Interviewer: The starting design is a 64-residue helical minibinder against a DUF2283 domain-containing protein from Pseudanabaena.

Target: MRVEYDPIANAAYIRIRETEIIESEEVADGVVCDFDEQNKIVGVEILSIKQRTPAQIKSIIFPFDEQDKKSLRELFNIFAVSF

Starting design: SEAATKRMIKERLDLLRNLLEKQNASLFDVKFKFLKKYMKKKGVSEELSKATIKEAEEYRAKIQ

Co-folded model of the target and the binder:
């Protein structure tokens, strides 16, 4: 799992798989899940990242498993310092 | 809110421009279709919708 931050687009991407994205679904305003042709999650796109509080970001990543949560928490601390 | 919707439309266009830079036509088409659905769902003005689609189509035309 990898977190990609685009400060120009004001977006972050949580990449879970490296497969091709064929479909997207918005699960909350500005929170978009991407799926491959086998209906497996590829990643989560978070728009307006600078406008979100740490609590809001934490709620978005909550469904991921504990190992992925640890990785995201480390990167999230980096993002919180950068904002 | 209307301001948040306009901000996210701009952000989606910026992400489409990134896909143009990567020459990723298939993902561009997926995300462009999704942007059109988003604007319809939000009920944005016809003027904003047309301007957004025009800009995205200009990007799409540059993918070889």
């Amino acid at each position: 799992m990898r977190v990609e931050y685009d400060p120009i687009a004001n977006a972050a991407y949580i990449r879970i798989r490296e497969t091709e994205i064929i479909e997207s679904e918005e699960v909350a305003d500005g929170v978009v899940c991407d799926f491959d042709e086998q209906n497996k999650i590829v990643g989560v796109e978070i728009l307006s990242i600078k406008q979100r509080t740490p609590a809001q970001i934490k709620s978005i990543i909550f469904p991921f498993d504990e190992q992925d949560k640890k990785s995201l928490r480390e990167l999230f601390n980096i993002f919180a310092v950068s904002f | 809110s209307e301001a948040a919707t306009k901000r996210m439309i701009k952000e989606r266009l910026d992400l489409l421009r990134n896909l143009l830079e990567k020459q990723n036509a298939s993902l561009f088409d997926v995300k462009f279709k999704f942007l059109k659905k988003y604007m319809k769902k939000k009920g944005v003005s016809e003027e904003l919708s047309k301007a957004t689609i025009k800009e995205a189509e200009e990007y799409r035309a540059k993918i070889q």

How does it sit?

Designer: Its first helix lies against the target around Ala9, Asn10, Leu47 and Ser48. Its second follows the target's acidic stretch from Glu20 to Asp29. All structures and binding outcomes here are computed, not measured.

Interviewer: The first round pairs Val30Tyr with Phe34Trp. Binder Val30 rests on target Ile22, and binder Phe34 covers target Ser24, Glu25, Glu26 and Val32. Should this be considered a gain-of-binding variant?

Designer: No, it is predicted to lose binding heavily. The binder has no reliable placement. The larger rings may crowd the target's strand, though I can't separate their effects.

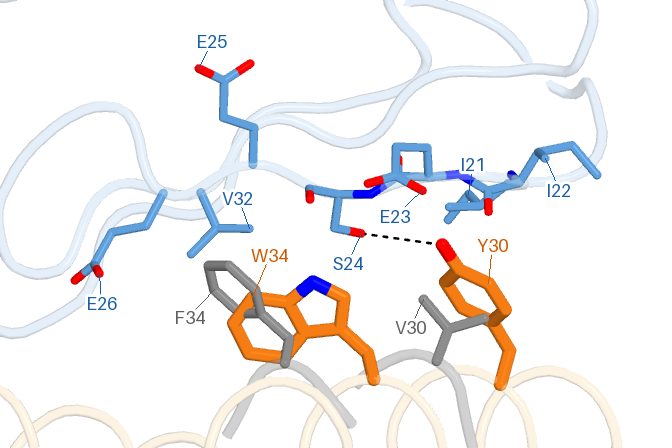
Val30Tyr and Phe34Trp near target Ile22, Ser24 and Val32, with old side chains gray, new ones orange and target residues blue. The close-ups each come from a single predicted structure, whose polar contacts are dashed; a bond that most other predictions lack is treated as absent in the text.

Interviewer: Binder Lys31 hydrogen-bonds to target Ser24 and forms salt bridges with target Asp34 and Glu45. Does Lys31Ile reduce affinity?

Designer: Yes, predicted affinity drops sharply, and the docking becomes uncertain. Isoleucine offers neither charge nor side-chain hydrogen bonds, which probably leaves that acidic patch unsatisfied.

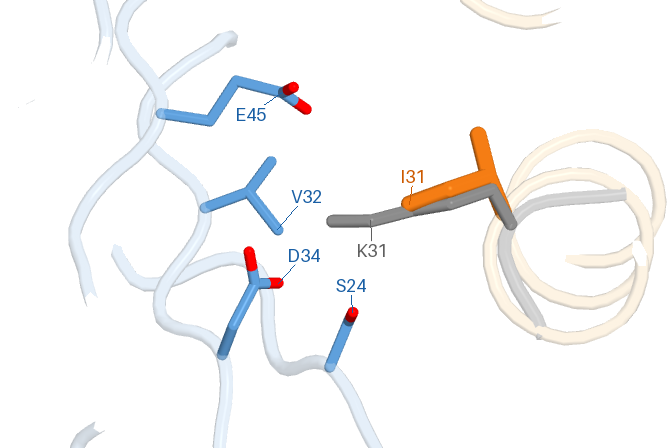
Lys31Ile overlaid on the earlier pose, with target Ser24, Asp34 and Glu45.

Interviewer: Binder Lys42, in the second helix, forms a salt bridge with target Asp29. Before I order Lys42Ile, does it hurt binding?

Designer: No, it is predicted to help, and this becomes the best design so far. Ile42 makes no lasting contact with the target, so the contacts don't explain the gain.

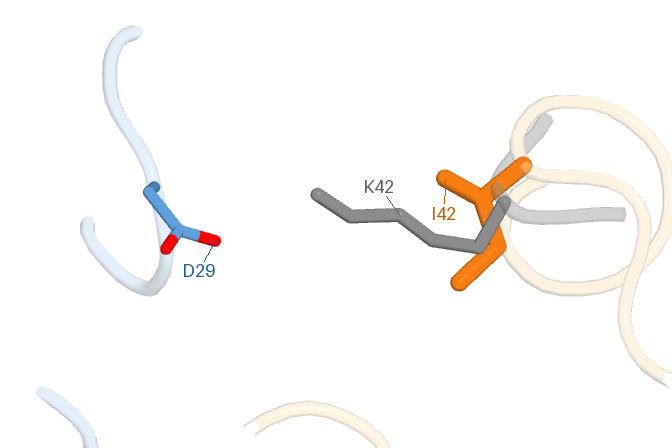
Lys42Ile beside target Asp29.

Interviewer: Binder Glu11 hydrogen-bonds to target Asn10 and Ser48, while binder Leu15 nestles against target Ala9, Ala11 and Glu45. Assess whether Glu11Ser with Leu15Trp damages binding.

Designer: It does; modelled binding suffers badly, with no convincing arrangement of the complex. Serine may be too short to reach its partners, or tryptophan too bulky for leucine's place.

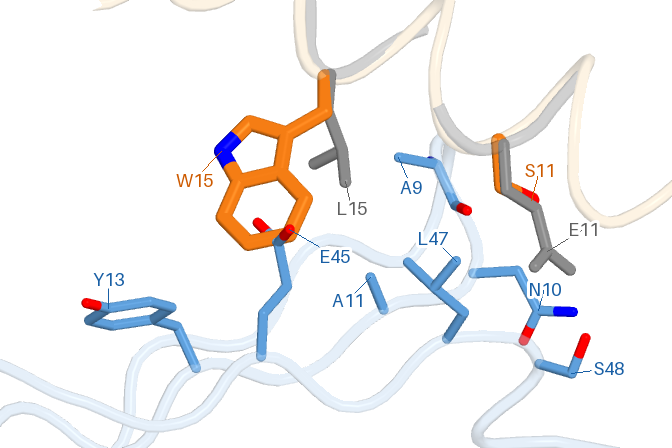
Glu11Ser and Leu15Trp overlaid on the earlier pose, with target Ala9, Asn10, Ala11 and Ser48.

Interviewer: Glu11Asp shortens that same hydrogen-bonding side chain, and Phe34Ala removes the ring lying across the target's strand. Does the pair gain binding?

Designer: No, a large loss is predicted. Binder Asp11 keeps the hydrogen bonds, but binder Ala34 reaches only target Ser24. The first helix also loses contacts, although binder Lys37 gains a salt bridge to target Glu23. The missing ring is a plausible cause, but neither substitution is isolated.

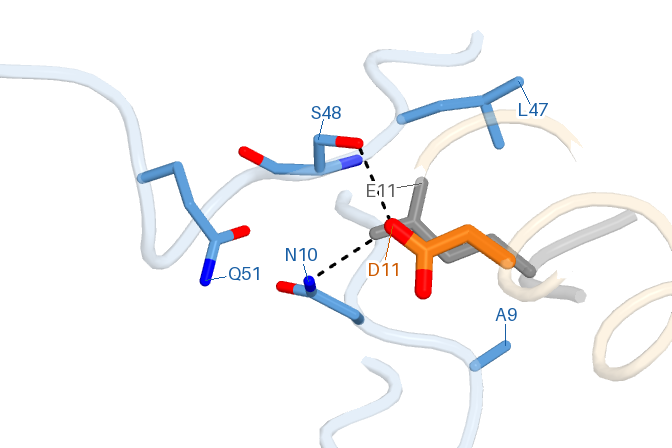
Glu11Asp with target Asn10 and Ser48.

Interviewer: Binder Ser26 only grazes target Glu20 in the best design so far. Does Ser26Arg reduce affinity?

Designer: Yes, computed affinity falls steeply, and no dependable pose emerges. Arginine near a glutamate looks reasonable, so the contacts offer no explanation.

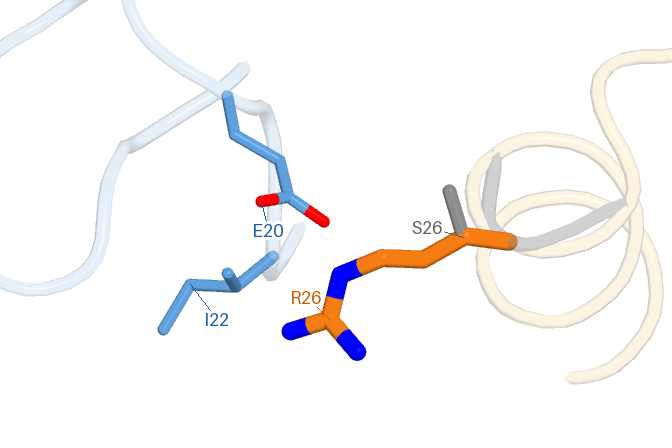
Ser26Arg overlaid on the earlier pose, with target Glu20 and Ile22.

Interviewer: Binder Val30 leans on target Ile22 and Glu23. Before Val30Ile goes on the order sheet, does it hurt?

Designer: Yes, binding is expected to suffer greatly. Binder Ile30 still touches target Ile22 but no longer Glu23. That a single extra carbon costs so much suggests a tight fit.

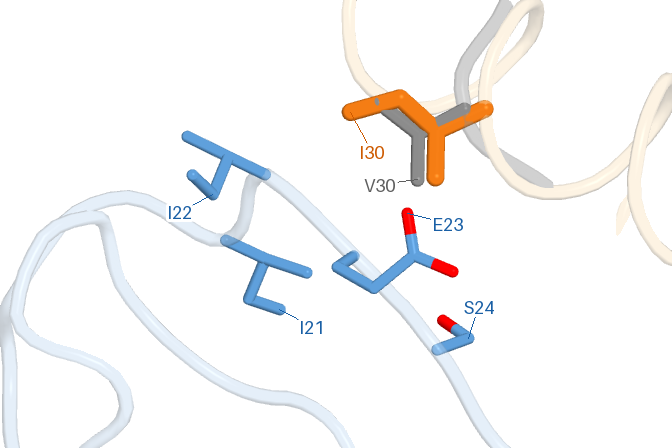
Val30Ile with target Ile22 and Glu23.

Interviewer: Binder Tyr38 lies against target Glu26. Assess whether Tyr38Met damages binding.

Designer: It does; predicted binding is far weaker, and the binder's position is unresolved. In this version of the design, flexible methionine may not replace the support the ring provides.

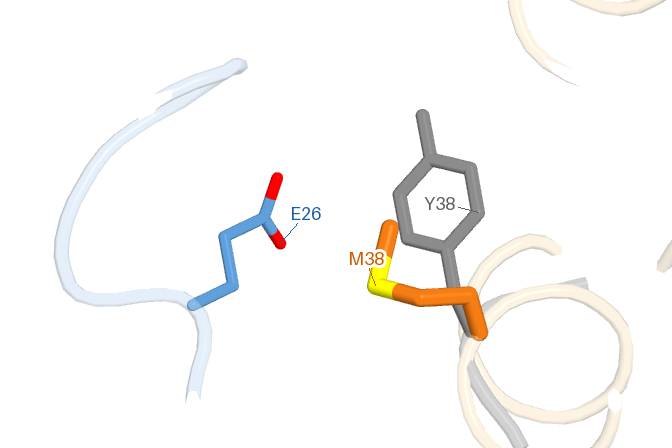
Tyr38Met beside target Glu26.

Interviewer: Phe34Lys replaces the ring spanning target Ser24 to Glu26 and Val32. Should it count as a gain of binding?

Designer: No, the predicted loss is large. Binder Lys34 touches target Ser24 and hydrogen-bonds to its backbone, but the remaining packing disappears. Despite the nearby acids, this spot seems to need a broad hydrophobic face more than a positive charge.

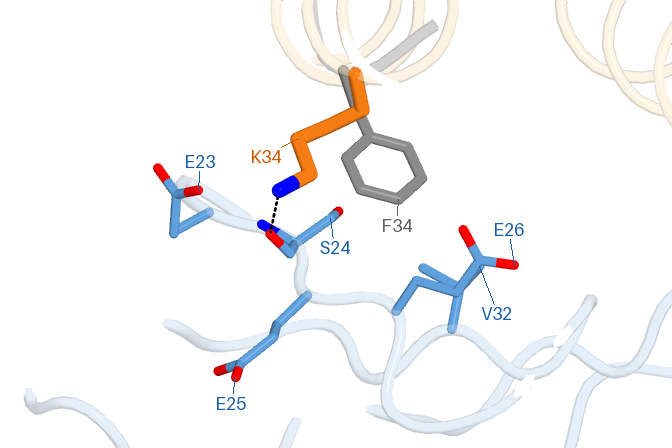
Phe34Lys with target Ser24, Glu25, Glu26 and Val32.

Interviewer: Binder Asp14 sits against target Ala9, and binder Ser26 brushes target Glu20. Does Asp14Tyr with Ser26Arg reduce affinity?

Designer: No, predicted affinity increases, and both join Ile42 in the best design so far. Binder Tyr14 rests on target Ala9. Binder Arg26 forms a salt bridge with target Glu20 and hydrogen-bonds to the backbone of target Ile21, while binder Lys31 loses its bridge to target Glu45.

Since Ser26Arg alone fares poorly, Asp14Tyr makes the difference in its company, perhaps by adding packing surface and removing a negative charge near an acidic target. Whether tyrosine helps alone is unknown.

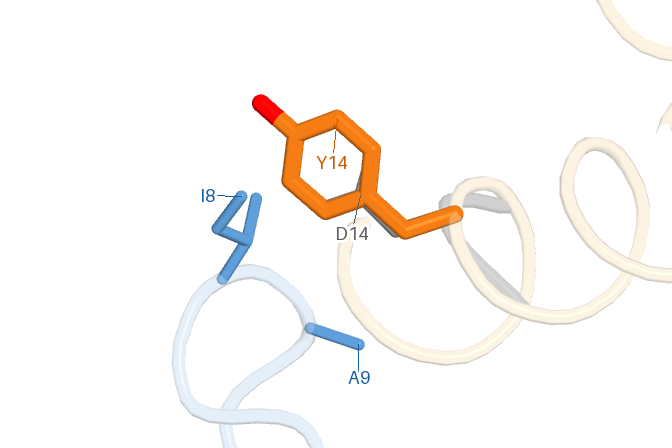
Asp14Tyr with target Ile8 and Ala9.

Interviewer: Glu11Gln alters the partner of target Asn10 and Ser48, and Arg26Glu alters the partner of target Glu20 and Ile21. Before I order the pair, does it hurt binding?

Designer: Yes, severely in the prediction, which gives no trustworthy complex. A glutamate at binder position 26 could repel target Glu20, and neutral glutamine could weaken the hydrogen bonds at position 11. Either or both may be responsible.

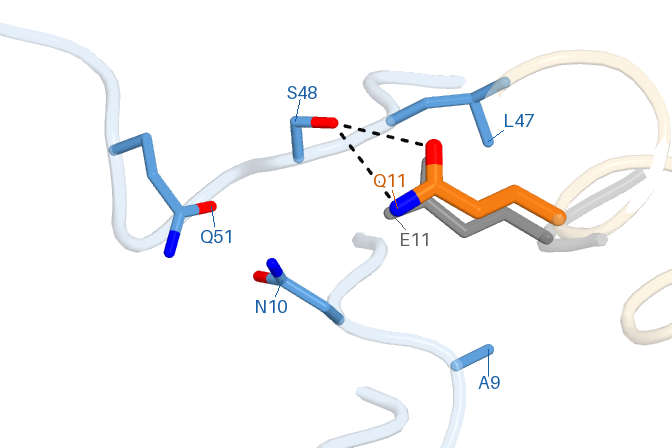
Glu11Gln with target Asn10 and Ser48.

Interviewer: Binder Lys31 still holds target Ser24 and Asp34. Assess whether Lys31Gln damages binding.

Designer: It does; computed binding deteriorates greatly, with no clear docking. Glutamine can hydrogen-bond but cannot form a salt bridge, so polarity alone appears insufficient.

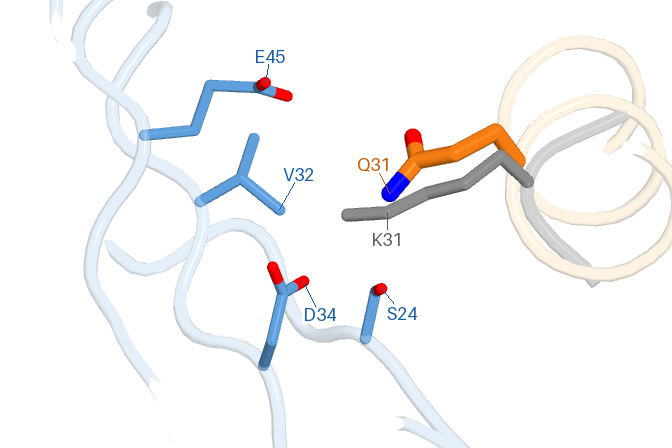
Lys31Gln overlaid on the earlier pose, with target Ser24, Asp34 and Glu45.

Interviewer: Binder Tyr38 contacts target Glu26, while binder Ile42 has no regular partner. Is Tyr38Met with Ile42Lys a gain-of-binding variant?

Designer: No, predicted binding is about neutral, so neither is kept. Binder Met38 hardly reaches target Glu26, but binder Lys42 bridges to both target Glu26 and Asp29. Binder Arg12 switches its salt bridge from target Glu26 to Glu45. Lysine may be compensating for the missing ring, which would explain why methionine is tolerated here.

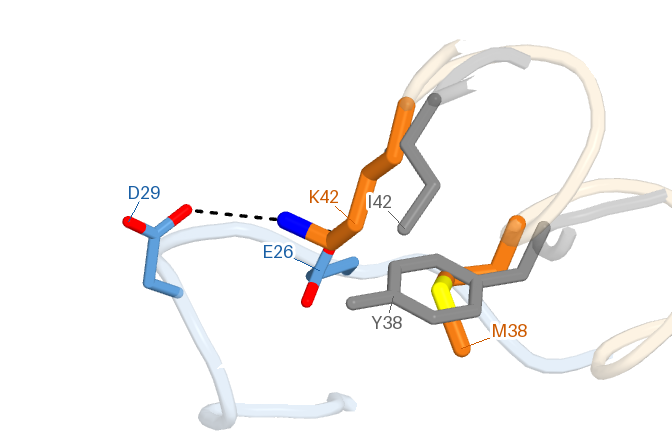
Tyr38Met and Ile42Lys with target Glu26 and Asp29.

Interviewer: And Ile42Lys alone, replacing that unpartnered isoleucine: does it reduce affinity?

Designer: Yes, modelled affinity decreases, so Ile42 stays. Binder Lys42 regains its bridge to target Asp29, as does binder Lys31 to target Glu45. Those contacts don't account for the loss, but it agrees with the earlier preference for isoleucine when Tyr38 is present.

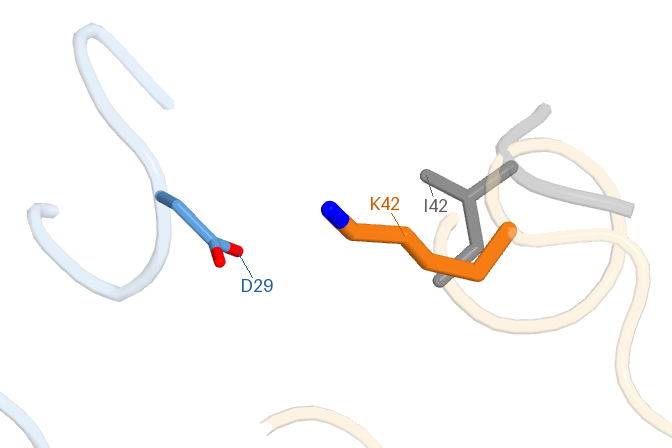
Ile42Lys beside target Asp29.

Interviewer: Binder Leu15 fits against target Ala9, Ala11 and Glu45, while binder Glu46, in the third helix, makes no consistent contact. Before I order Leu15Ile with Glu46Asp, does it hurt?

Designer: Yes, predicted binding suffers heavily. Binder Ile15 retains only target Glu45, and Asp46 remains unengaged. Target Leu47 loses binder Met8 and picks up binder Glu11. Isoleucine branches closer to the backbone and may fit the alanine patch poorly, though a contribution from Glu46Asp can't be excluded.

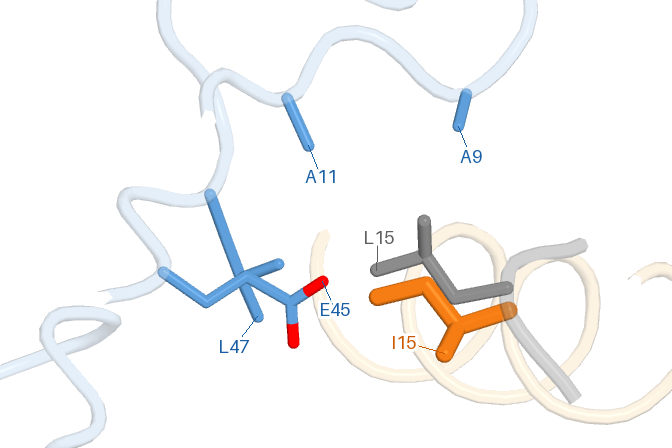
Leu15Ile with target Ala9, Ala11, Glu45 and Leu47.

Interviewer: Binder Glu11 engages target Asn10 and Ser48, and binder Lys31 engages target Ser24 and Asp34. Assess whether Glu11Pro with Lys31Arg damages binding.

Designer: It does; the expected loss is large, and the binder cannot be placed with confidence. Proline probably disturbs the first helix as well as removing hydrogen bonds, and arginine may not fit lysine's space. Their shares are unknown.

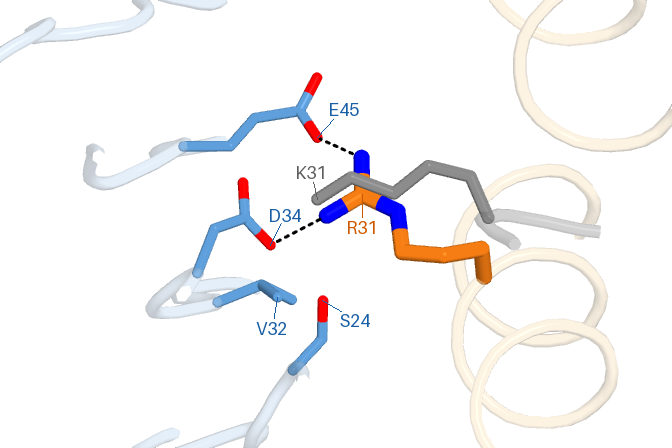
Lys31Arg with target Ser24, Asp34 and Glu45.

Interviewer: Which design comes out best overall?

Designer: The one carrying Asp14Tyr, Ser26Arg and Lys42Ile. It is predicted to bind better than the start, with a confidently modelled interface.

Final design: SEAATKRMIKERLYLLRNLLEKQNARLFDVKFKFLKKYMKKIGVSEELSKATIKEAEEYRAKIQ

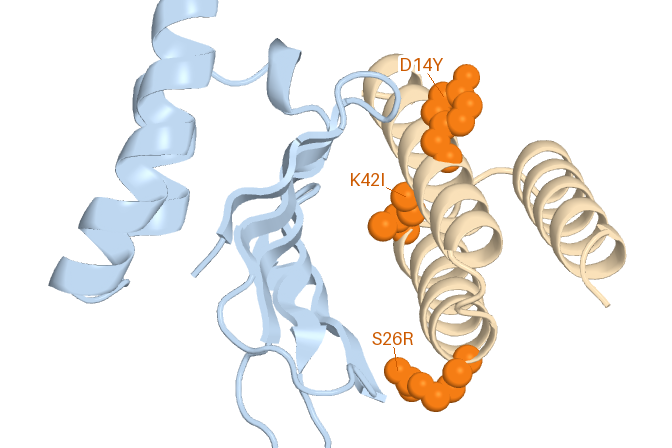
The final complex, with the target pale blue, the binder pale orange, and Asp14Tyr, Ser26Arg and Lys42Ile as orange spheres.

Interviewer: What does this target want from a binder?

Designer: The predictions favor close packing with carefully placed positive charges. On the binder's second helix, that means a compact valine at 30, phenylalanine at 34 across the strand, and lysine at 31 reaching target Ser24 and Asp34. Tyrosine at 38 does well with isoleucine at 42, although methionine with lysine does about equally.

On the first helix, they favor keeping glutamate at 11 for target Asn10 and Ser48, and leucine at 15 for the alanine patch, though that evidence comes from paired substitutions. Tyrosine at 14 is favored together with arginine at 26, which reaches target Glu20.

They argue against enlarging binder position 30, removing the charge at 31, losing the ring at 34, or introducing Arg26 or Met38 alone. An extra salt bridge does not by itself mean better predicted binding.